# Reading a minibinder interface on a polyketide cyclase

A methionine projects from a helix of the target, a polyketide cyclase from Eubacteriales, offering a flexible, nonpolar surface to a 68-residue minibinder. All structures and binding outcomes here are inferred by computation, not observed in experiments.

Target sequence: MESMQKEIAKAFLQGVVTDKVREVYDLYTLPDFKHHNGFFSGDRESLLQGMIQSNEMFPNKKLTIKLAVAESPYVTVFSHVQITEGKEAAVVHIYRFKGEKIAEMWDISQEVSKDSPNKNGVF

Starting binder: SEFDKMSEEEKEKLTKPMVKLARKHPKVVQKHLKERHGGEADGSFDGLTEDQAKKLLDVAVKIAIHLL

Structure prediction before any mutation:
């Protein structure tokens, strides 16, 4: 269960930044899927439309998963994203599963700064 | 500014996706512009200065980071 949930979370996350966004969204999320992103409505359809619009605006996003850990029903994925040239972030997604479907999502991010005093960077 | 030297087609190409995304999230755009610049937010993106375009790009990127 945890291994499958982890692989689904990774596949979902990598899929939503591509032209397969509606496919992975419909395949892996529950009808009552909700999210806790403070910038948007927490309902399923508004996030999907936002993702589609974001992919239109930034068609060359690059997302690299750095780690994923699972303790069912939760999966946490830590990722590097480049939205466009010079615009990068570290993003953590937390997914709550019901079986093999995503029921709930949280995300927290930190933008990469060139002026950071931290020699280790954000990764 | 370099933005002011652009053709109208080039300006539209740069700004249209930002305007579309900003129209979906007007309160986020307004809040970000107030916090960064202590001033008024303009929902119109026609004829943007280079500084205005950069600010809107920053907001659009911040929104896009949460659309993953």
């Amino acid at each position: 269960m945890e291994s499958m949930q982890k692989e689904i979370a990774k596949a979902f996350l990598q899929g939503v930044v591509t032209d397969k966004v509606r496919e992975v969204y419909d395949l892996y999320t529950l009808p009552d899927f909700k999210h806790h992103n403070g910038f948007f409505s927490g309902d399923r359809e508004s996030l999907l439309q936002g993702m589609i619009q974001s992919n239109e605006m930034f068609p060359n996003k690059k997302l690299t998963i750095k780690l994923a850990v699972a303790e069912s029903p939760y999966v946490t994925v830590f990722s590097h994203v480049q939205i466009t040239e010079g615009k990068e972030a570290a993003v953590v997604h937390i997914y709550r599963f019901k079986g093999e479907k995503i029921a709930e999502m949280w995300d927290i991010s930190q933008e990469v700064s060139k002026d950071s005093p931290n020699k280790n960077g954000v990764f | 500014s370099e933005f002011d030297k652009m053709s109208e087609e080039e300006k539209e190409k740069l700004t249209k996706p930002m305007v579309k995304l900003a129209r979906k999230h007007p309160k986020v755009v307004q809040k970000h512009l107030k916090e960064r610049h202590g001033g008024e937010a303009d929902g119109s993106f026609d004829g943007l200065t280079e500084d205005q375009a950069k600010k809107l790009l920053d907001v659009a990127v911040k929104i896009a980071i949460h659309l993953l």

The methionine is target Met57, which meets the binder's first helix. The binder's third helix and tail lie against target Phe39, Phe40, Phe58 and several strand residues. Each variant is built on the running best and compared with it.

## Leu21Ser

Can a small polar residue serve at binder position 21?

Prediction: The variant scores below the start, which remains the running best. Leu21 rests against target Met57, whereas the serine variant cannot be placed reliably. Lost nonpolar contact is a plausible cause.

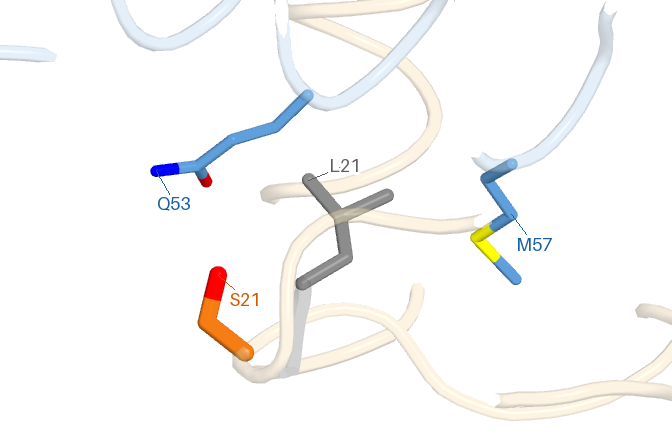
Leu21Ser overlaid on the earlier design's pose, with the old side chain gray, the new one orange, and target Gln53 and Met57 blue. These views use one predicted model apiece and draw its polar contacts as dashes; some don't hold up in repeat predictions, and the text doesn't count them.

## Leu21Phe

What does an aromatic ring do at the same position?

Prediction: It is predicted to strengthen binding greatly and joins the running best. Phe21 keeps leucine's contact with target Met57 and also reaches Gln53, suggesting that a broad ring covers this helix better. Elsewhere, binder Asp58 loses its salt bridge to target Lys87.

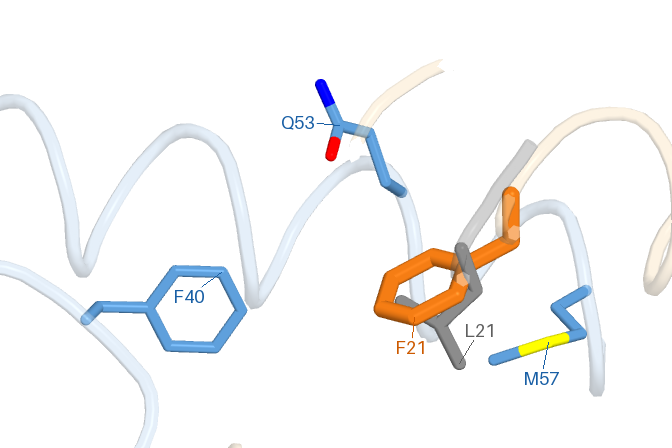
Leu21Phe with target Phe40, Gln53 and Met57.

## Ala64Ser

How does a hydroxyl fare in the third helix?

Prediction: The variant scores level with the running best, so Ala64 stays. Both residues touch target Phe58 and Ile83, and serine adds a hydrogen bond to target Ser54. That bond may only repay the cost of taking the hydroxyl out of water.

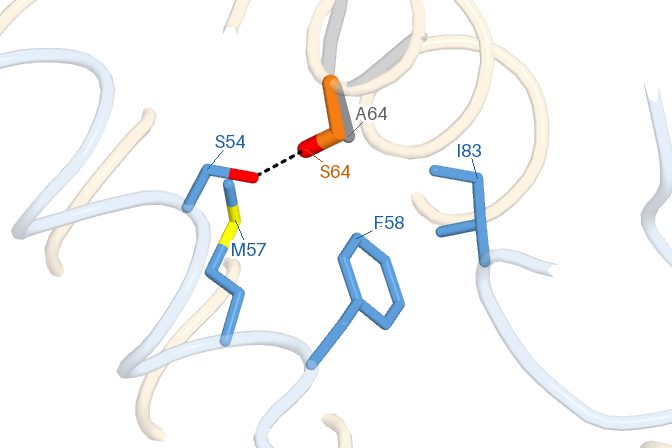
Ala64Ser with target Ser54, Phe58 and Ile83.

## Pro17Leu + Ile63Leu

What follows from placing leucines in the first and third helices?

Prediction: The pair scores far above the running best and is carried forward. Leu17 adds target Glu56 to proline's Met57 contact, while Leu63 meets target Phe39 and Phe40 as isoleucine does. Binder Glu2 gains hydrogen bonds to target Thr84 and the Glu85 backbone. Leucine generally suits helices, but neither replacement can be credited alone.

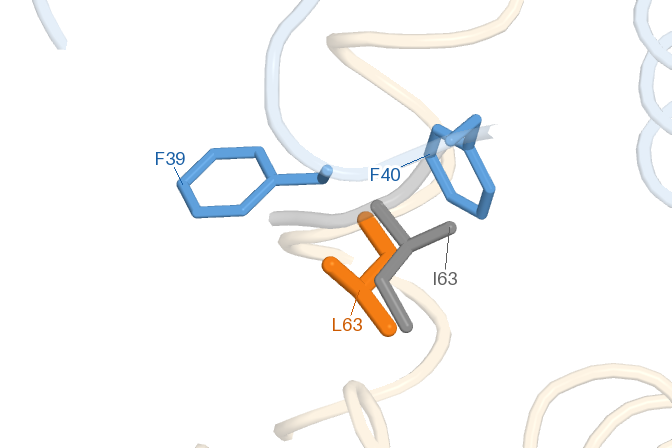
Ile63Leu with target Phe39 and Phe40.

## Leu17Lys

Does a positive charge at binder position 17 matter?

Prediction: The replacement is predicted to be neutral and is not kept. Leucine lies against target Glu56 and Met57; lysine retains Met57 and hydrogen-bonds to the Glu56 backbone. Its hydrocarbon stem probably stands in for leucine.

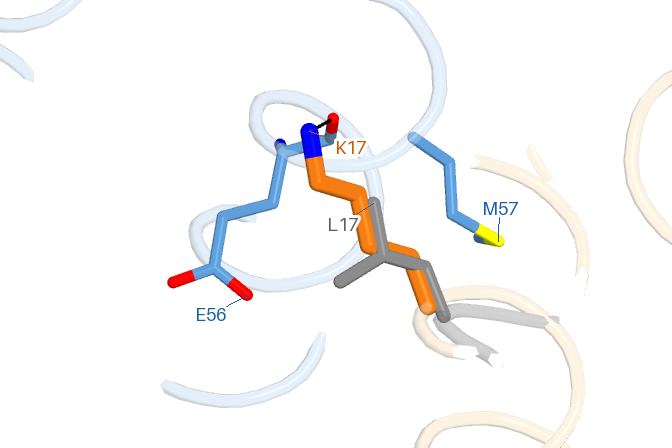
Leu17Lys with target Glu56 and Met57.

## Leu17Arg

What about arginine, with its broader charged tip?

Prediction: It scores about the same as the running best, and Leu17 remains. Arginine preserves the contact with target Met57 and bonds to the backbones of Glu56 and Met57. Elsewhere, binder Arg36 replaces Lys62 as the salt-bridge partner of target Glu111. Extra hydrogen bonds need not bring a net gain.

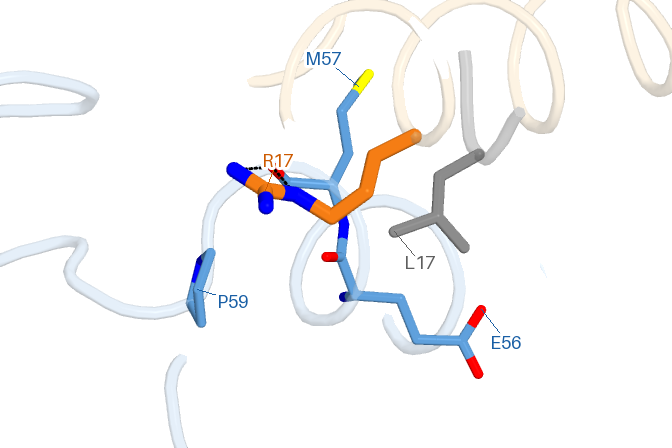
Leu17Arg with target Glu56, Met57 and Pro59.

## Glu2Asp + Met18Tyr

How does a shorter acid near the binder's N-terminus combine with a first-helix ring?

Prediction: The variant underperforms badly in silico and is dropped. Glu2 hydrogen-bonds to target Thr84 and the Glu85 and Gly86 backbones, while Asp2 makes no lasting contact. Tyr18, like methionine, touches target Met57, but binder Leu14 no longer does. Either shorter reach or added bulk could be responsible.

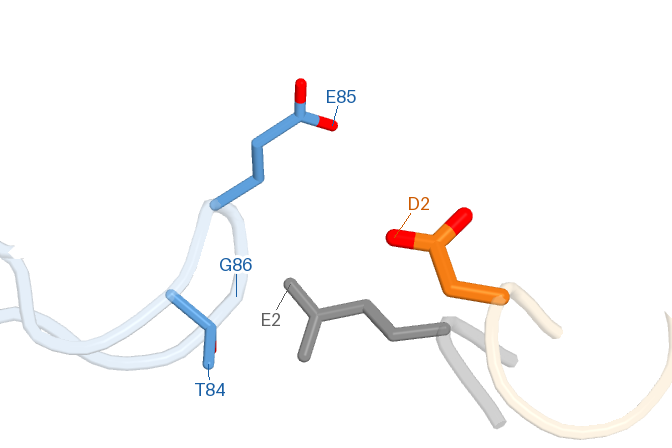
Glu2Asp with target Thr84, Glu85 and Gly86.

## Leu17Tyr + Arg36Gln

What happens with tyrosine in the first helix and glutamine in the second?

Prediction: Together they are predicted to weaken binding sharply, and neither is kept. In the running best, Leu17 meets target Glu56 and Met57, and Arg36 sits near the like charge of target Lys87. Removing that repulsion sounds helpful, but the variant yields no dependable binding arrangement, so contacts cannot assign the blame.

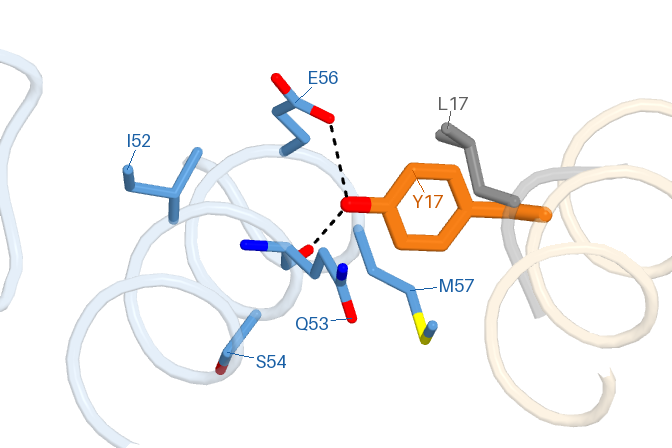
Leu17Tyr with target Gln53, Glu56 and Met57.

## Leu17Pro + Leu68Glu

What if proline returns and the binder ends in glutamate?

Prediction: This variant scores far below the running best and is set aside. Pro17 still touches target Glu56 and Met57. Glu68 keeps a backbone hydrogen bond to target His93, but trades leucine's packing against Val81 and His93 for the target's Val17 and Leu63. A charge among nonpolar residues is probably costly, though proline may contribute too.

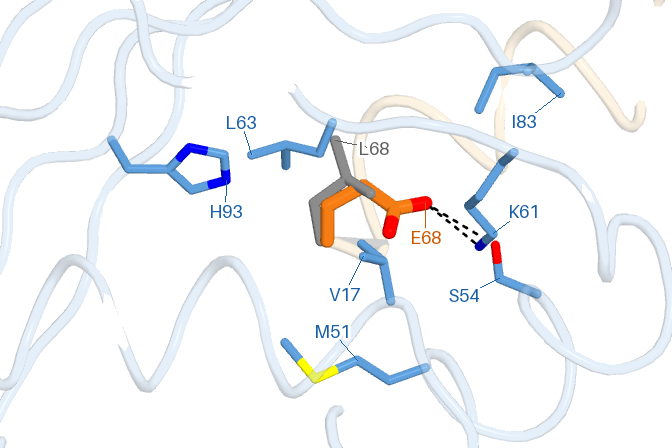
Leu68Glu with target Val17, Leu63 and His93.

## His25Asn

Can an amide replace the ring in the loop after the first helix?

Prediction: The modelled effect is neutral, and His25 stays. Asparagine preserves the hydrogen bond to target Gln53 but gives up contact with Phe40, suggesting that this particular ring contact adds little.

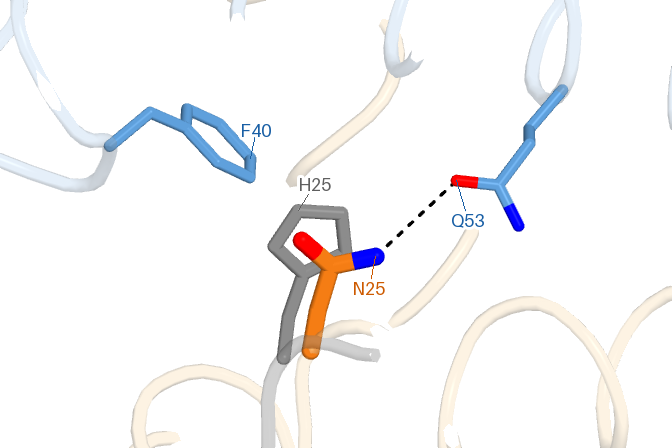
His25Asn with target Phe40 and Gln53.

## Ala60Val

Does more bulk at position 60 of the third helix change anything?

Prediction: The variant performs much like the running best in silico, so alanine remains. Valine adds target Met57 to the existing Phe58 contact. Its lower preference for helices may offset the extra packing.

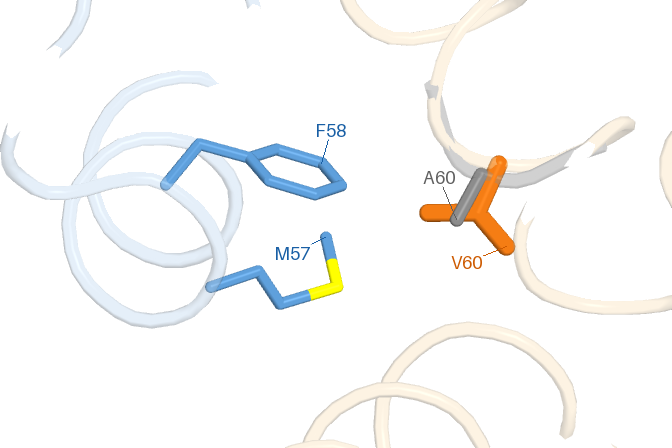
Ala60Val with target Met57 and Phe58.

## Gly39Phe

What comes of exchanging a binder loop glycine for phenylalanine?

Prediction: The variant outperforms the running best in silico and takes its place. Neither residue touches the target consistently, so contacts do not explain the gain. An effect on the binder's own conformation is possible.

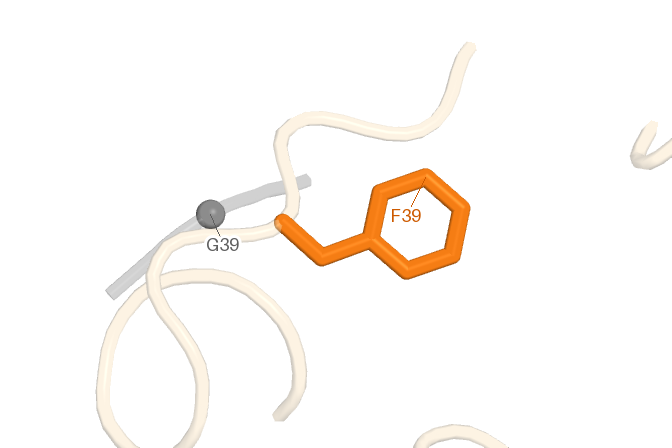
Gly39Phe, with no target residue near enough to draw.

## Phe21Val + Ile65Tyr

Can the first helix give up a ring while the third gains one?

Prediction: The combination is predicted to be deleterious and is not adopted. Val21 retains target Gln53 and Met57 but loses Phe40, which Phe21 reaches in the running best. Tyr65 keeps isoleucine's contacts with target Ile83, Ala89 and Glu111, adding hydrogen bonds to Glu111 and the Glu88 backbone. The lost ring may outweigh these, but the two effects cannot be separated.

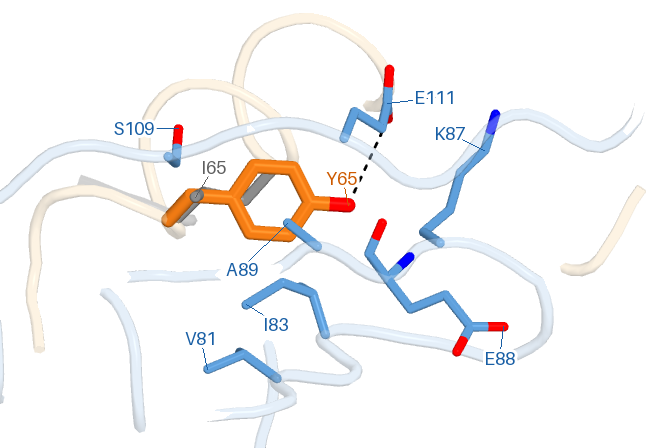
Ile65Tyr with target Ile83, Glu88, Ala89 and Glu111.

## Leu67Ala

Is a methyl group enough at position 67 in the binder's tail?

Prediction: Alanine scores below leucine, which stays. Leu67 spans target Phe40, Gly50 and Ser54, whereas alanine reaches only Phe40. Glycine leaves room on a helix surface, and leucine probably fills it.

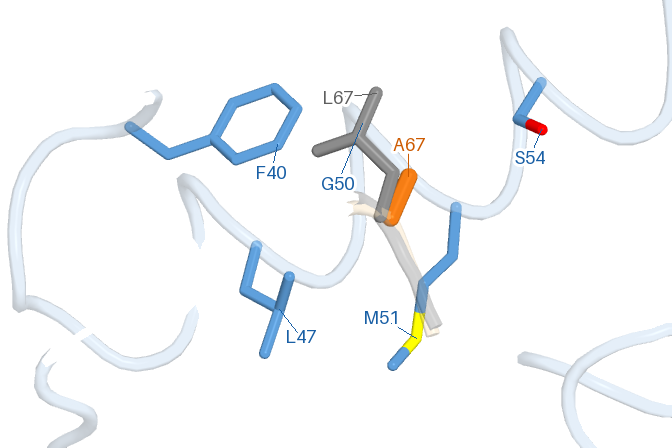
Leu67Ala with target Phe40, Gly50 and Ser54.

## Ile65Val

How does the third helix respond to losing one carbon at position 65?

Prediction: Computed binding is about unchanged, and Ile65 is retained. Valine still lies against target Ile83 and Ala89 but no longer reaches Glu111. The nonpolar strand contacts seem to be the ones that count.

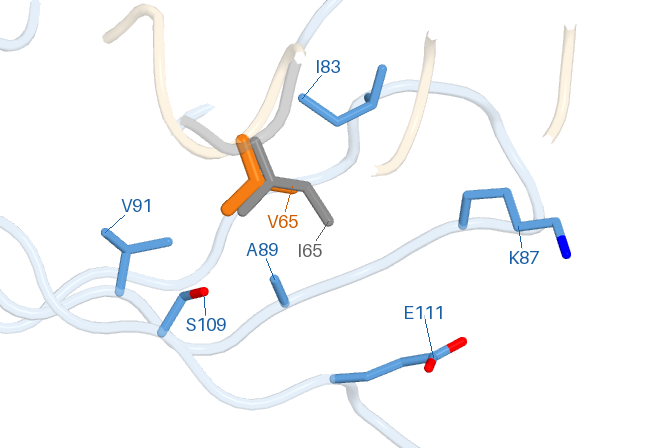
Ile65Val with target Ile83, Ala89 and Glu111.

## Phe21Arg

Can arginine's flat, charged group take the place of the first-helix ring?

Prediction: The variant underperforms in silico, leaving Phe21 in place. Arginine touches target Gln53 and Met57 but misses Phe40. It hydrogen-bonds to Gln53 while binder His25 stops doing so. One polar bond is thus traded for another, and the missing aromatic contact likely tips the balance.

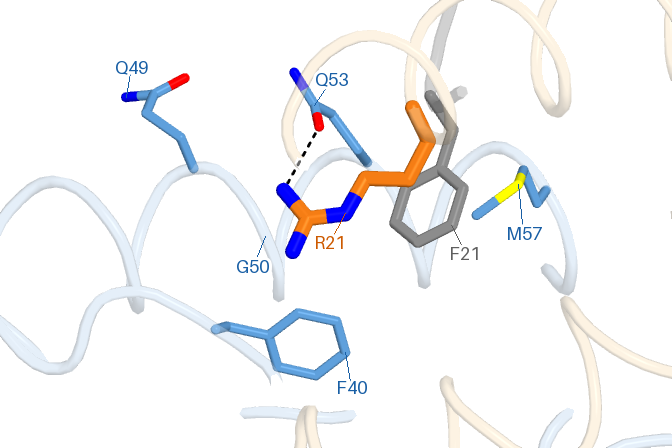
Phe21Arg with target Phe40, Gln53 and Met57.

## Pro17Leu + Leu21Phe + Gly39Phe + Ile63Leu

The best design overall carries these four replacements. It scores far above the start, and its interface is predicted with confidence.

Final binder: SEFDKMSEEEKEKLTKLMVKFARKHPKVVQKHLKERHGFEADGSFDGLTEDQAKKLLDVAVKLAIHLL

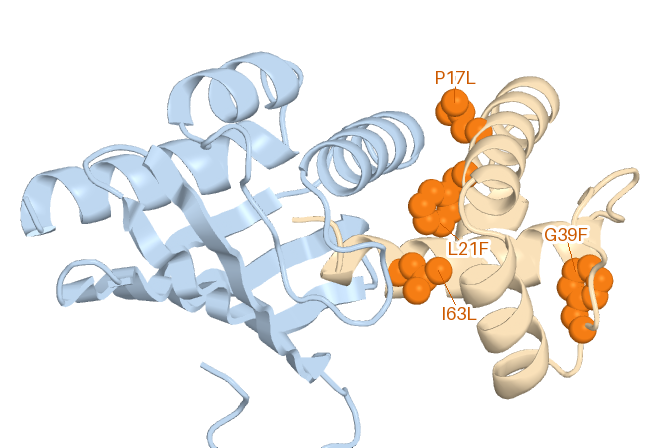
The whole final complex, with the target pale blue, the binder pale orange and side chains that differ from the start as orange spheres.

The predictions favor broad nonpolar coverage of this target. Binder position 21 does best with phenylalanine, spanning target Phe40, Gln53 and Met57, while binder Leu14, Leu17 and Met18 also surround Met57. Position 17 accepts lysine or arginine equally well.

In the third helix, the favored design sets Leu63 and His66 against target Phe39 and Phe40, and Val61 and Ala64 against Phe58 and Ile83. Isoleucine or valine suits position 65. Tail leucines 67 and 68 reach the target's helix and strands, respectively. Phenylalanine at binder position 39 helps for reasons the interface does not reveal.

The predictions argue against serine or arginine at 21 and alanine at 67. With less certainty, because they appear only in paired replacements, they also discourage glutamate at 68, aspartate at 2 and tyrosine at 17 or 18. Added hydrogen bonds alone bring no predicted gain here, so preserving nonpolar fit comes first.